Q: The target is a TIGR04076 family protein from a Candidatus Bathyarchaeota archaeon: MVQPDSYGGAVMAHNLRITVLRTLDPSELFDEMPVTRMDWMVPCEVFSEGQEFIVEGLRVPEGFCESAWRAINHNVRTLLYGGVLPHHEEGNVAVNCCTDGLRPVIFKIERI

The starting design is a 65-residue minibinder: DDEVWQYTYKDGNEMHQVFILNDDDEPEAMVTVFKDGRQFVFYFEGDYTEDDVDKLIDIAKSKVN

Computed backbone of the complex, before any changes:
């Protein structure tokens, strides 16, 4: 049985905006490095803070890192399809990160 | 145009969102469960309709701890 709060019916896929909130240096996360990092391990150079991407359909935006896309994909799908993320007041928004634990990039993902 | 059938079911502190993708070539379903601050995501291959929503919810409920 469909529940009392259900919304049933066809919904058009939305568009999203992904905004790069932070590009972090490992020194911002660790007082003592858990590993000896290579000299090139600096904050991510693929993304810049404030950079925006428009998501249309379930296609990775031009220039978006593939591993980061995989990391956020489940929330991208939820938001594209009209769902909500109920662990904060803004149900139409997600805050996620890429897969890099030494120099993470933090994204805001919002339905527009 | 991507069309999605979306259903939300709440039962106490659990919320299930069922998305049925009615793409003629490759329809599938996705169920998200939010429970106790945890998020679970389930993907189902095959053809699904509104009649399958309760079944998909039951399957997702059986897998969350």
């Amino acid at each position: 049985m469909v529940q009392p709060d259900s919304y049933g019916g066809a919904v058009m896929a939305h568009n999203l905006r992904i905004t790069v909130l932070r590009t972090l240096d490992p020194s911002e996360l660790f007082d003592e490095m858990p590993v000896t990092r290579m000299d090139w391990m600096v904050p991510c150079e693929v993304f810049s803070e404030g950079q925006e991407f428009i998501v249309e359909g379930l296609r990775v935006p031009e220039g978006f890192c593939e591993s980061a896309w995989r990391a956020i994909n489940h929330n991208v799908r939820t938001l594209l399809y009209g769902g909500v993320l109920p662990h904060h007041e803004e149900g139409n928004v997600a805050v996620n990160c890429c897969t890099d634990g030494l120099r993470p990039v933090i994204f805001k993902i919002e339905r527009i | 145009d991507d069309e999605v059938w979306q259903y939300t079911y709440k039962d106490g502190n659990e919320m299930h969102q069922v998305f049925i993708l009615n793409d003629d070539d490759e329809p599938e379903a996705m169920v998200t469960v939010f429970k106790d601050g945890r998020q679970f995501v389930f993907y189902f291959e095959g053809d699904y309709t509104e009649d399958d929503v309760d079944k998909l919810i039951d399957i997702a409920k059986s897998k969350v701890n």

Where do they meet?

A: Every structure and outcome here is a computed prediction, with no binding measurements behind it. The binder's first strand runs alongside the target's N-terminal strand. Its other strands cover the target helix bearing H74, N75, R77, T78 and Y81, and the following loop through H87.

Q: Does D1->E with V41->F reduce binding to the target?

A: Yes, predicted binding drops sharply, so the start remains the working design. Binder D1 originally rests against target M12, and binder V41 against target H74. The variant has no reliable placement. Phenylalanine may crowd the helix, but neither mutation is tested alone.

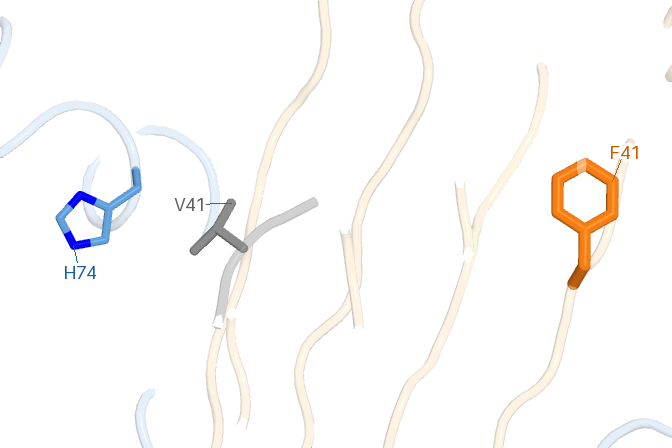
V41->F near target H74, with the variant overlaid on the earlier pose, the old side chain gray, the new one orange and target residues blue. These views use one predicted model apiece and draw its polar contacts as dashes; the text counts only contacts that most of the models share.

Q: Is the variant with Q6->F and L21->F expected to keep, gain or lose binding?

A: It is likely to lose a great deal, and is dropped. Binder Q6 grazes the target's N-terminal strand and Y81, while binder L21 leans on that same tyrosine. Two new rings might overfill this space, though there is no dependable pose to check.

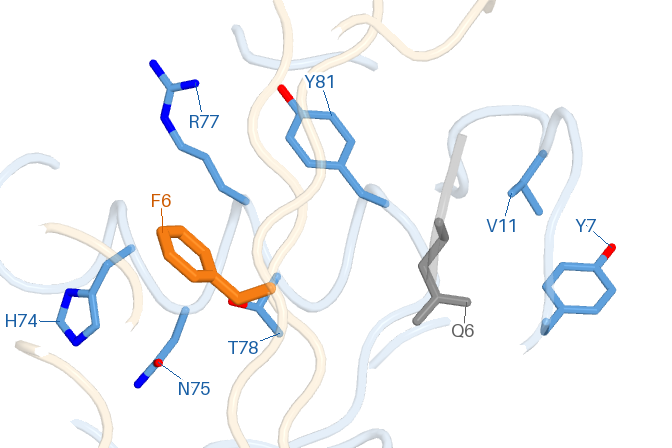
Q6->F overlaid on the earlier pose, near target Y7, V11, T78 and Y81.

Q: What happens to affinity when W5->Y and Q6->M are introduced?

A: Predicted affinity rises, and both mutations enter the working design. Binder Y5 still lies over target G8 and G9, though it loses A10. Binder M6 reaches target G82 and forms a backbone hydrogen bond with target G9, while binder K10 gains one with target D5. This suggests better pairing between the two strands, which either mutation could promote.

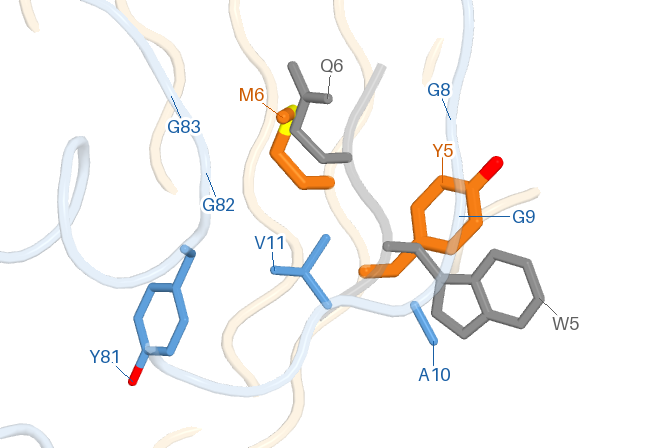
Q6->M and W5->Y beside target G8 to V11 and Y81 to G83.

Q: Pick the word for binding with Q17->Y, F19->L, G37->S and D54->L: stronger or weaker?

A: Much weaker in the prediction, so none is kept. In the working design, binder Q17 hydrogen-bonds to the backbone of target V84, and binder F19 sits against target T78 and Y81. Binder G37 only brushes target H87, and binder D54 has no steady partner. Disturbing the two second-strand contacts is a plausible cause, but the variant cannot be placed with confidence.

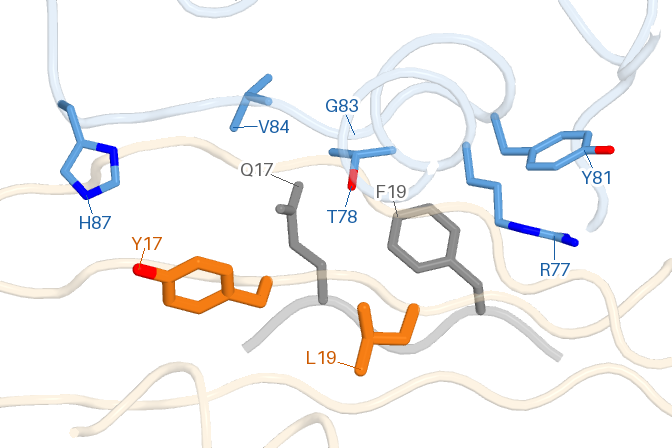
F19->L and Q17->Y overlaid on the earlier pose, near target T78, Y81, G83 and V84.

Q: Tell me whether Y7->F, Q17->R, E26->D and R38->K leave binding better or worse than the working design.

A: Far worse, as modelled, and the set is discarded. Binder Y7 loses a hydroxyl that may supply its hydrogen bond to target S6. Binder Q17, the partner of target V84, becomes longer and charged, while shortening binder E26 could strain its salt bridge with target R77. Binder R38 has no lasting contact to lose. Without a trustworthy pose, these remain possibilities.

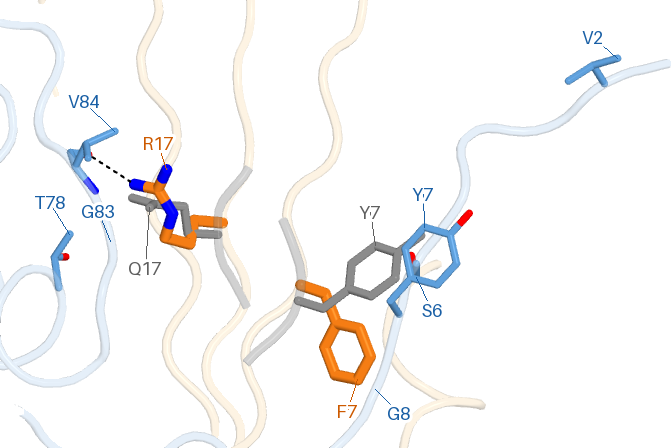
Y7->F and Q17->R with target S6, Y7, G8, G83 and V84.

Q: Hypothetically, would Q17->Y with Q39->S make binding worse or better?

A: Worse, by prediction, so neither stays. Binder Y17 preserves the hydrogen bond to target V84 and adds contact with T78. On the fourth strand, binder Q39 hydrogen-bonds to target H74 and N75, whereas serine merely skims target H87. Serine may be too short, although contacts also loosen at the binder's N-terminus.

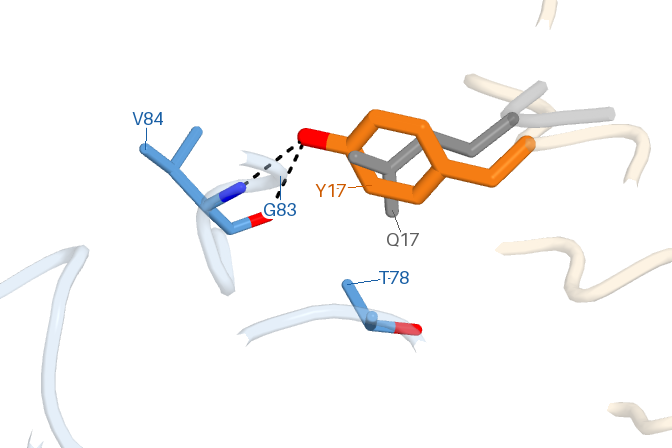
Q17->Y beside target T78, G83 and V84.

Q: Does V4->E with Y5->F reduce binding?

A: Yes, computed binding falls steeply, no convincing pose emerges, and both are rejected. Binder V4 pairs with the backbone of target V11 and nestles against target Y81, while binder Y5 covers target G8 and G9. A charge in valine's nonpolar setting seems more disruptive than a lost hydroxyl, but the effects are not separated.

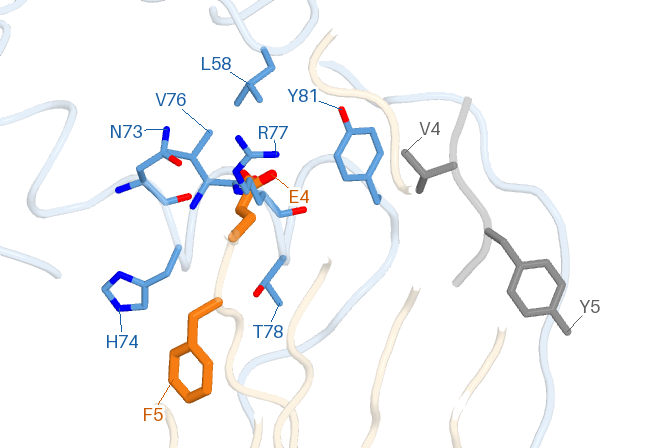
V4->E and Y5->F overlaid on the earlier pose, with target L58, H74, R77 and Y81.

Q: Should the D24->E variant keep, gain or lose binding?

A: It is likely to gain, and E24 joins the working design. Neither acid holds a steady target contact from this binder loop. Along the paired strands some contacts appear and others vanish, which does not explain the gain.

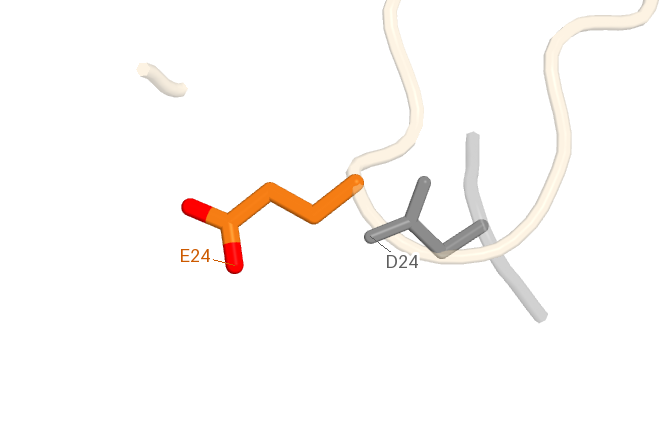
D24->E, with the old binder overlaid on the new pose and no target residue close enough to draw.

Q: What happens to affinity with M6->I and F34->Y?

A: Modelled affinity falls a long way, and both are left behind. Binder I6 loses methionine's backbone bond to target G9 and its contact with V11, and scarcely reaches G82. Binder Y34 retains target P86 and H87 and adds L85. The losses hint that short, branched isoleucine fits poorly, though the tyrosine may contribute.

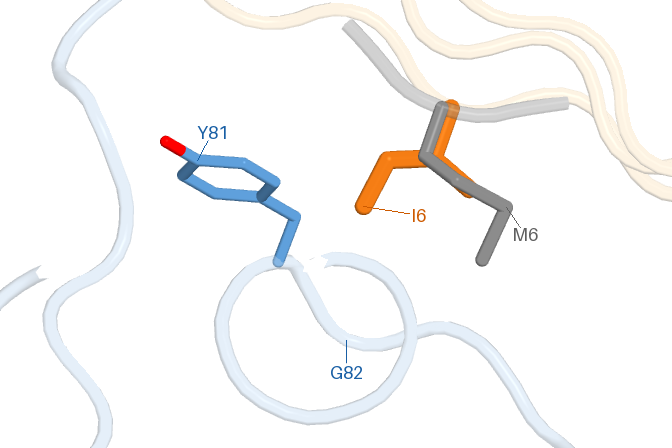
M6->I near target Y81 and G82, with the old binder overlaid on the new pose.

Q: With L21->F and T32->N, is binding stronger or weaker?

A: Stronger, the prediction says, and both carry forward. Binder F21 meets target R77 and Y81 as leucine does, but offers those flat groups a broader face. On the third strand, binder N32 turns a glancing contact with target T78 into a hydrogen bond. Either could help. L21->F also appears in the earlier loss with Q6->F, so that result may reflect F6 or the combination.

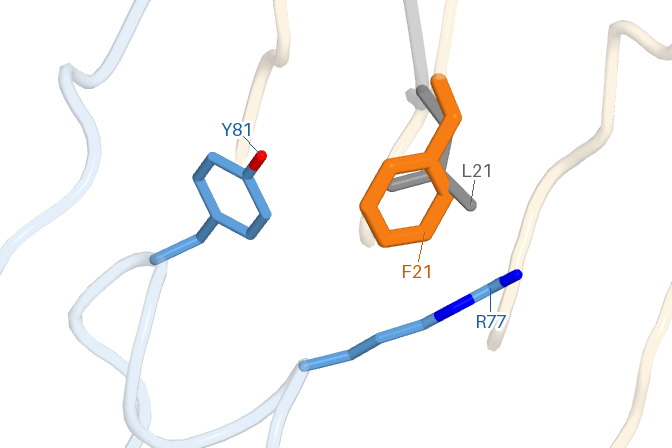
L21->F beside target R77 and Y81.

Q: Does D54->K leave binding better or worse than the working design?

A: Neither; predicted binding looks about equal, and the mutation is not adopted here. D54, on the binder's helix, hardly touches target M1, and lysine finds no steady partner.

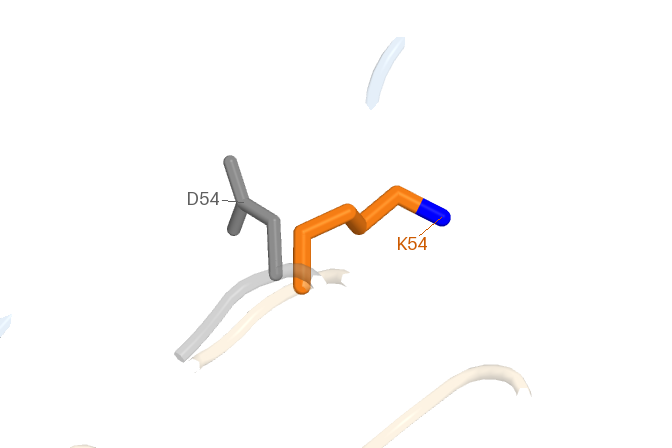
D54->K, with no target residue close enough to draw.

Q: Would T8->Q with Y43->D make binding worse or better?

A: Neither, as computed, so the working design stands. Binder Q8 keeps the backbone pairing with target Y7 and adds hydrogen bonds to that residue and to the backbone of target V84. Binder D43 replaces faint contacts with a salt bridge to target R77. The cost of stripping water from these polar groups may offset the new bonds.

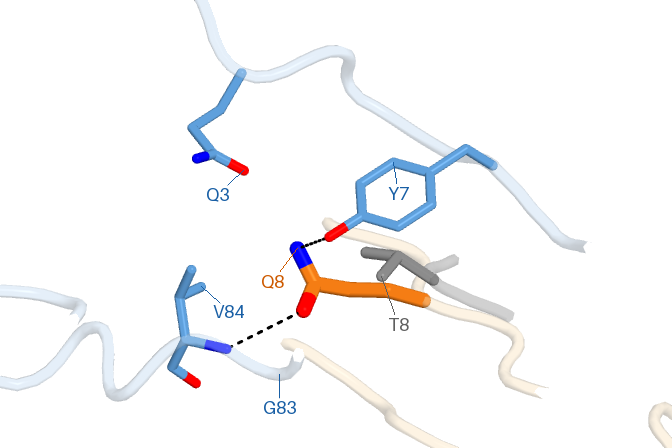
T8->Q among target Q3, Y7, G83 and V84.

Q: Does N32->E with Q39->M reduce binding?

A: Yes, a large loss is predicted, and neither is retained. Binder E32 still hydrogen-bonds to target T78, but binder M39 trades the bond to target N75 for contact with H87. As with serine, losing glutamine's amide may matter, though the new charge at binder position 32 could also be costly.

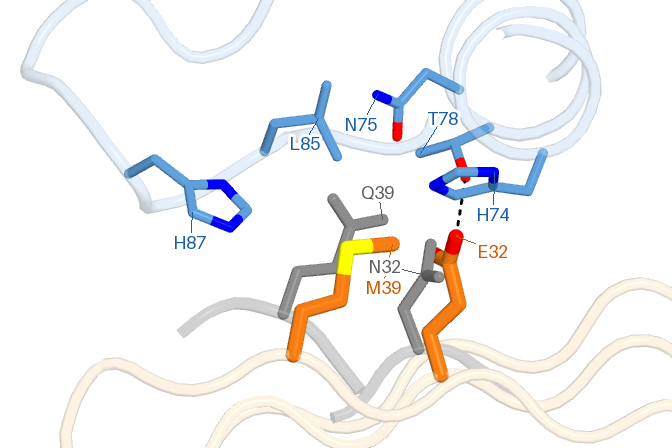
Q39->M and N32->E near target H74, N75, T78 and H87.

Q: Is Y43->F expected to keep, gain or lose binding?

A: It is likely to keep it, and Y43 stays. The binder's tyrosine lightly touches target H74 and R77, while phenylalanine settles more firmly on R77. The hydroxyl appears dispensable.

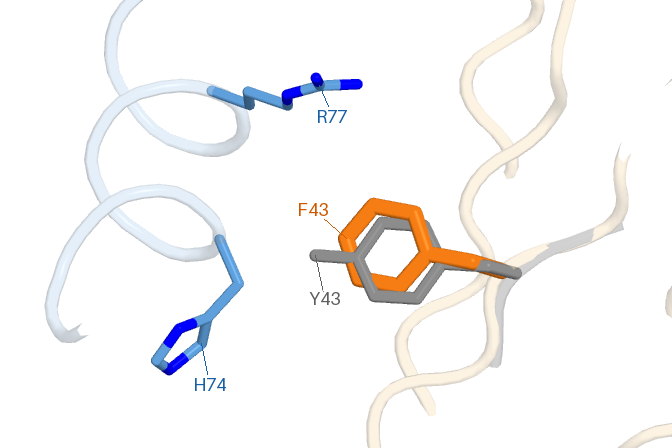
Y43->F beside target H74 and R77.

Q: What happens to affinity when D58->A is introduced?

A: Predicted affinity holds steady, and the working design is unchanged. Neither side chain engages the target consistently from this spot on the binder's helix.

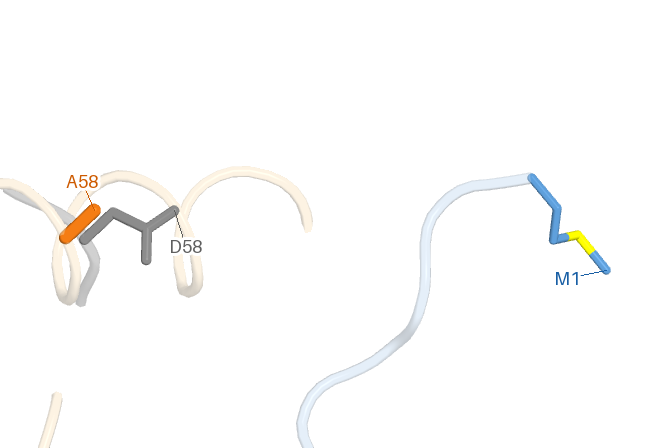
D58->A with target M1.

Q: Stronger or weaker binding for F21->Y with D58->E?

A: Weaker in the model, so both are set aside. Binder Y21 still meets target R77 and Y81, and binder position 58 still lacks a partner, so the contacts give no explanation. Since alanine is tolerated at 58, the added hydroxyl is the likelier cause, though unproven.

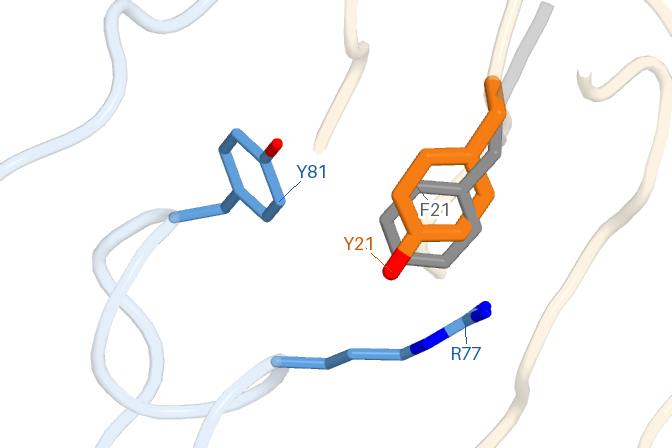
F21->Y beside target R77 and Y81.

Q: Tell me whether D2->P, N13->D, N22->K and D54->K leave binding better or worse.

A: Better, by prediction, and all four enter the working design. Binder P2 picks up a faint touch on target Y81, while the others make no stable contact. D54->K alone changes little, and the interface offers no clear reason for the joint gain.

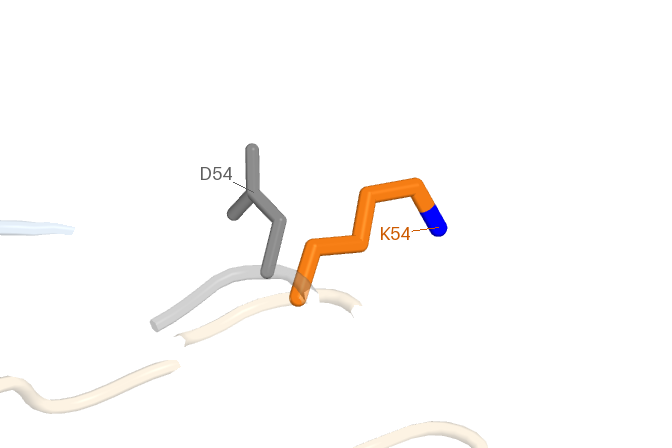
D54->K in this variant, with no target residue near enough to show.

Q: Hypothetically, would P2->R, Y7->I, Y9->I and F34->M make binding worse or better?

A: Worse binding is expected, and none is taken up. Binder R2 grazes target L58 instead of Y81. Binder I7 keeps target G8 but loses G9, binder I9 shifts from target P4 to S6, and binder M34 keeps target L85 and P86 but loses H87. The aromatic rings may cover these surfaces better, though no single mutation can be blamed.

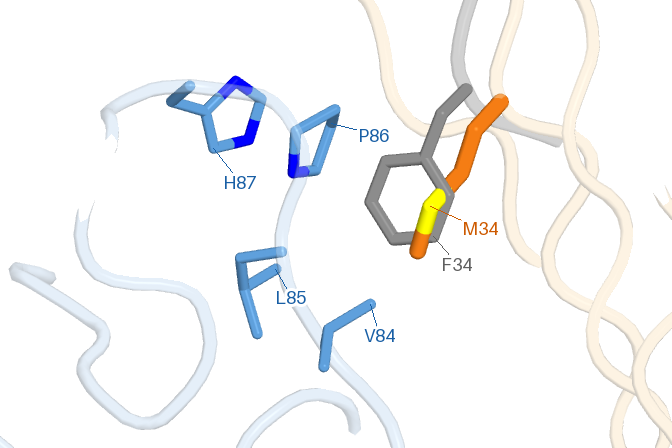
F34->M beside target V84, L85, P86 and H87.

Q: Which design comes out best overall?

A: The one carrying D2->P, W5->Y, Q6->M, N13->D, L21->F, N22->K, D24->E, T32->N and D54->K, predicted to bind far better than the start and with a confidently modelled interface: DPEVYMYTYKDGDEMHQVFIFKDEDEPEAMVNVFKDGRQFVFYFEGDYTEDDVKKLIDIAKSKVN

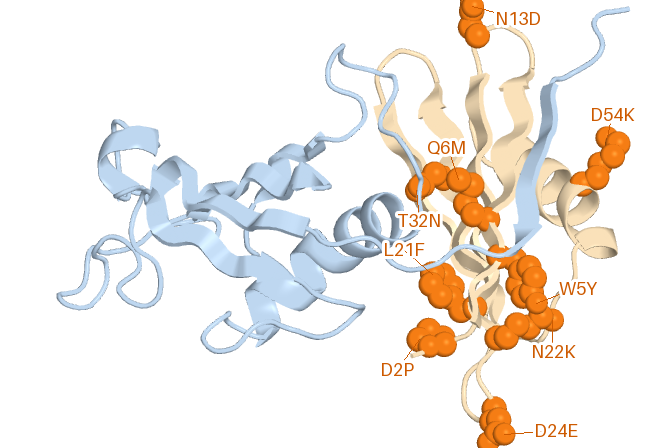
The final complex, with the target pale blue, the binder pale orange and side chains that differ from the start as orange spheres.

Q: What does this target want from a binder?

A: The predictions favor a paired strand, with binder V4, M6, T8 and K10 bonding through their backbones to target V11, G9, Y7 and D5. The preferred designs have a small nonpolar side chain at binder position 4, flexible methionine at 6, and aromatics at 5, 7 and 9.

Across the sheet, they favor nonpolar rings: binder F19 and F21 around target Y81, and binder F34 against target L85 to H87. Neutral amides supply hydrogen bonds, from binder Q17, N32 and Q39 to target V84, T78 and N75 respectively, while binder E28 pairs its charge with target R77.

On the binder, the predictions discourage charge at 4, 17 or 32, phenylalanine or isoleucine at 6, tyrosine at 21, replacing Q17 or Q39, and removing the interface rings, although each warning comes from combined mutations. Binder positions 43, 54 and 58 tolerate the changes tried in otherwise neutral variants, and extra contacts do not by themselves ensure better predicted binding.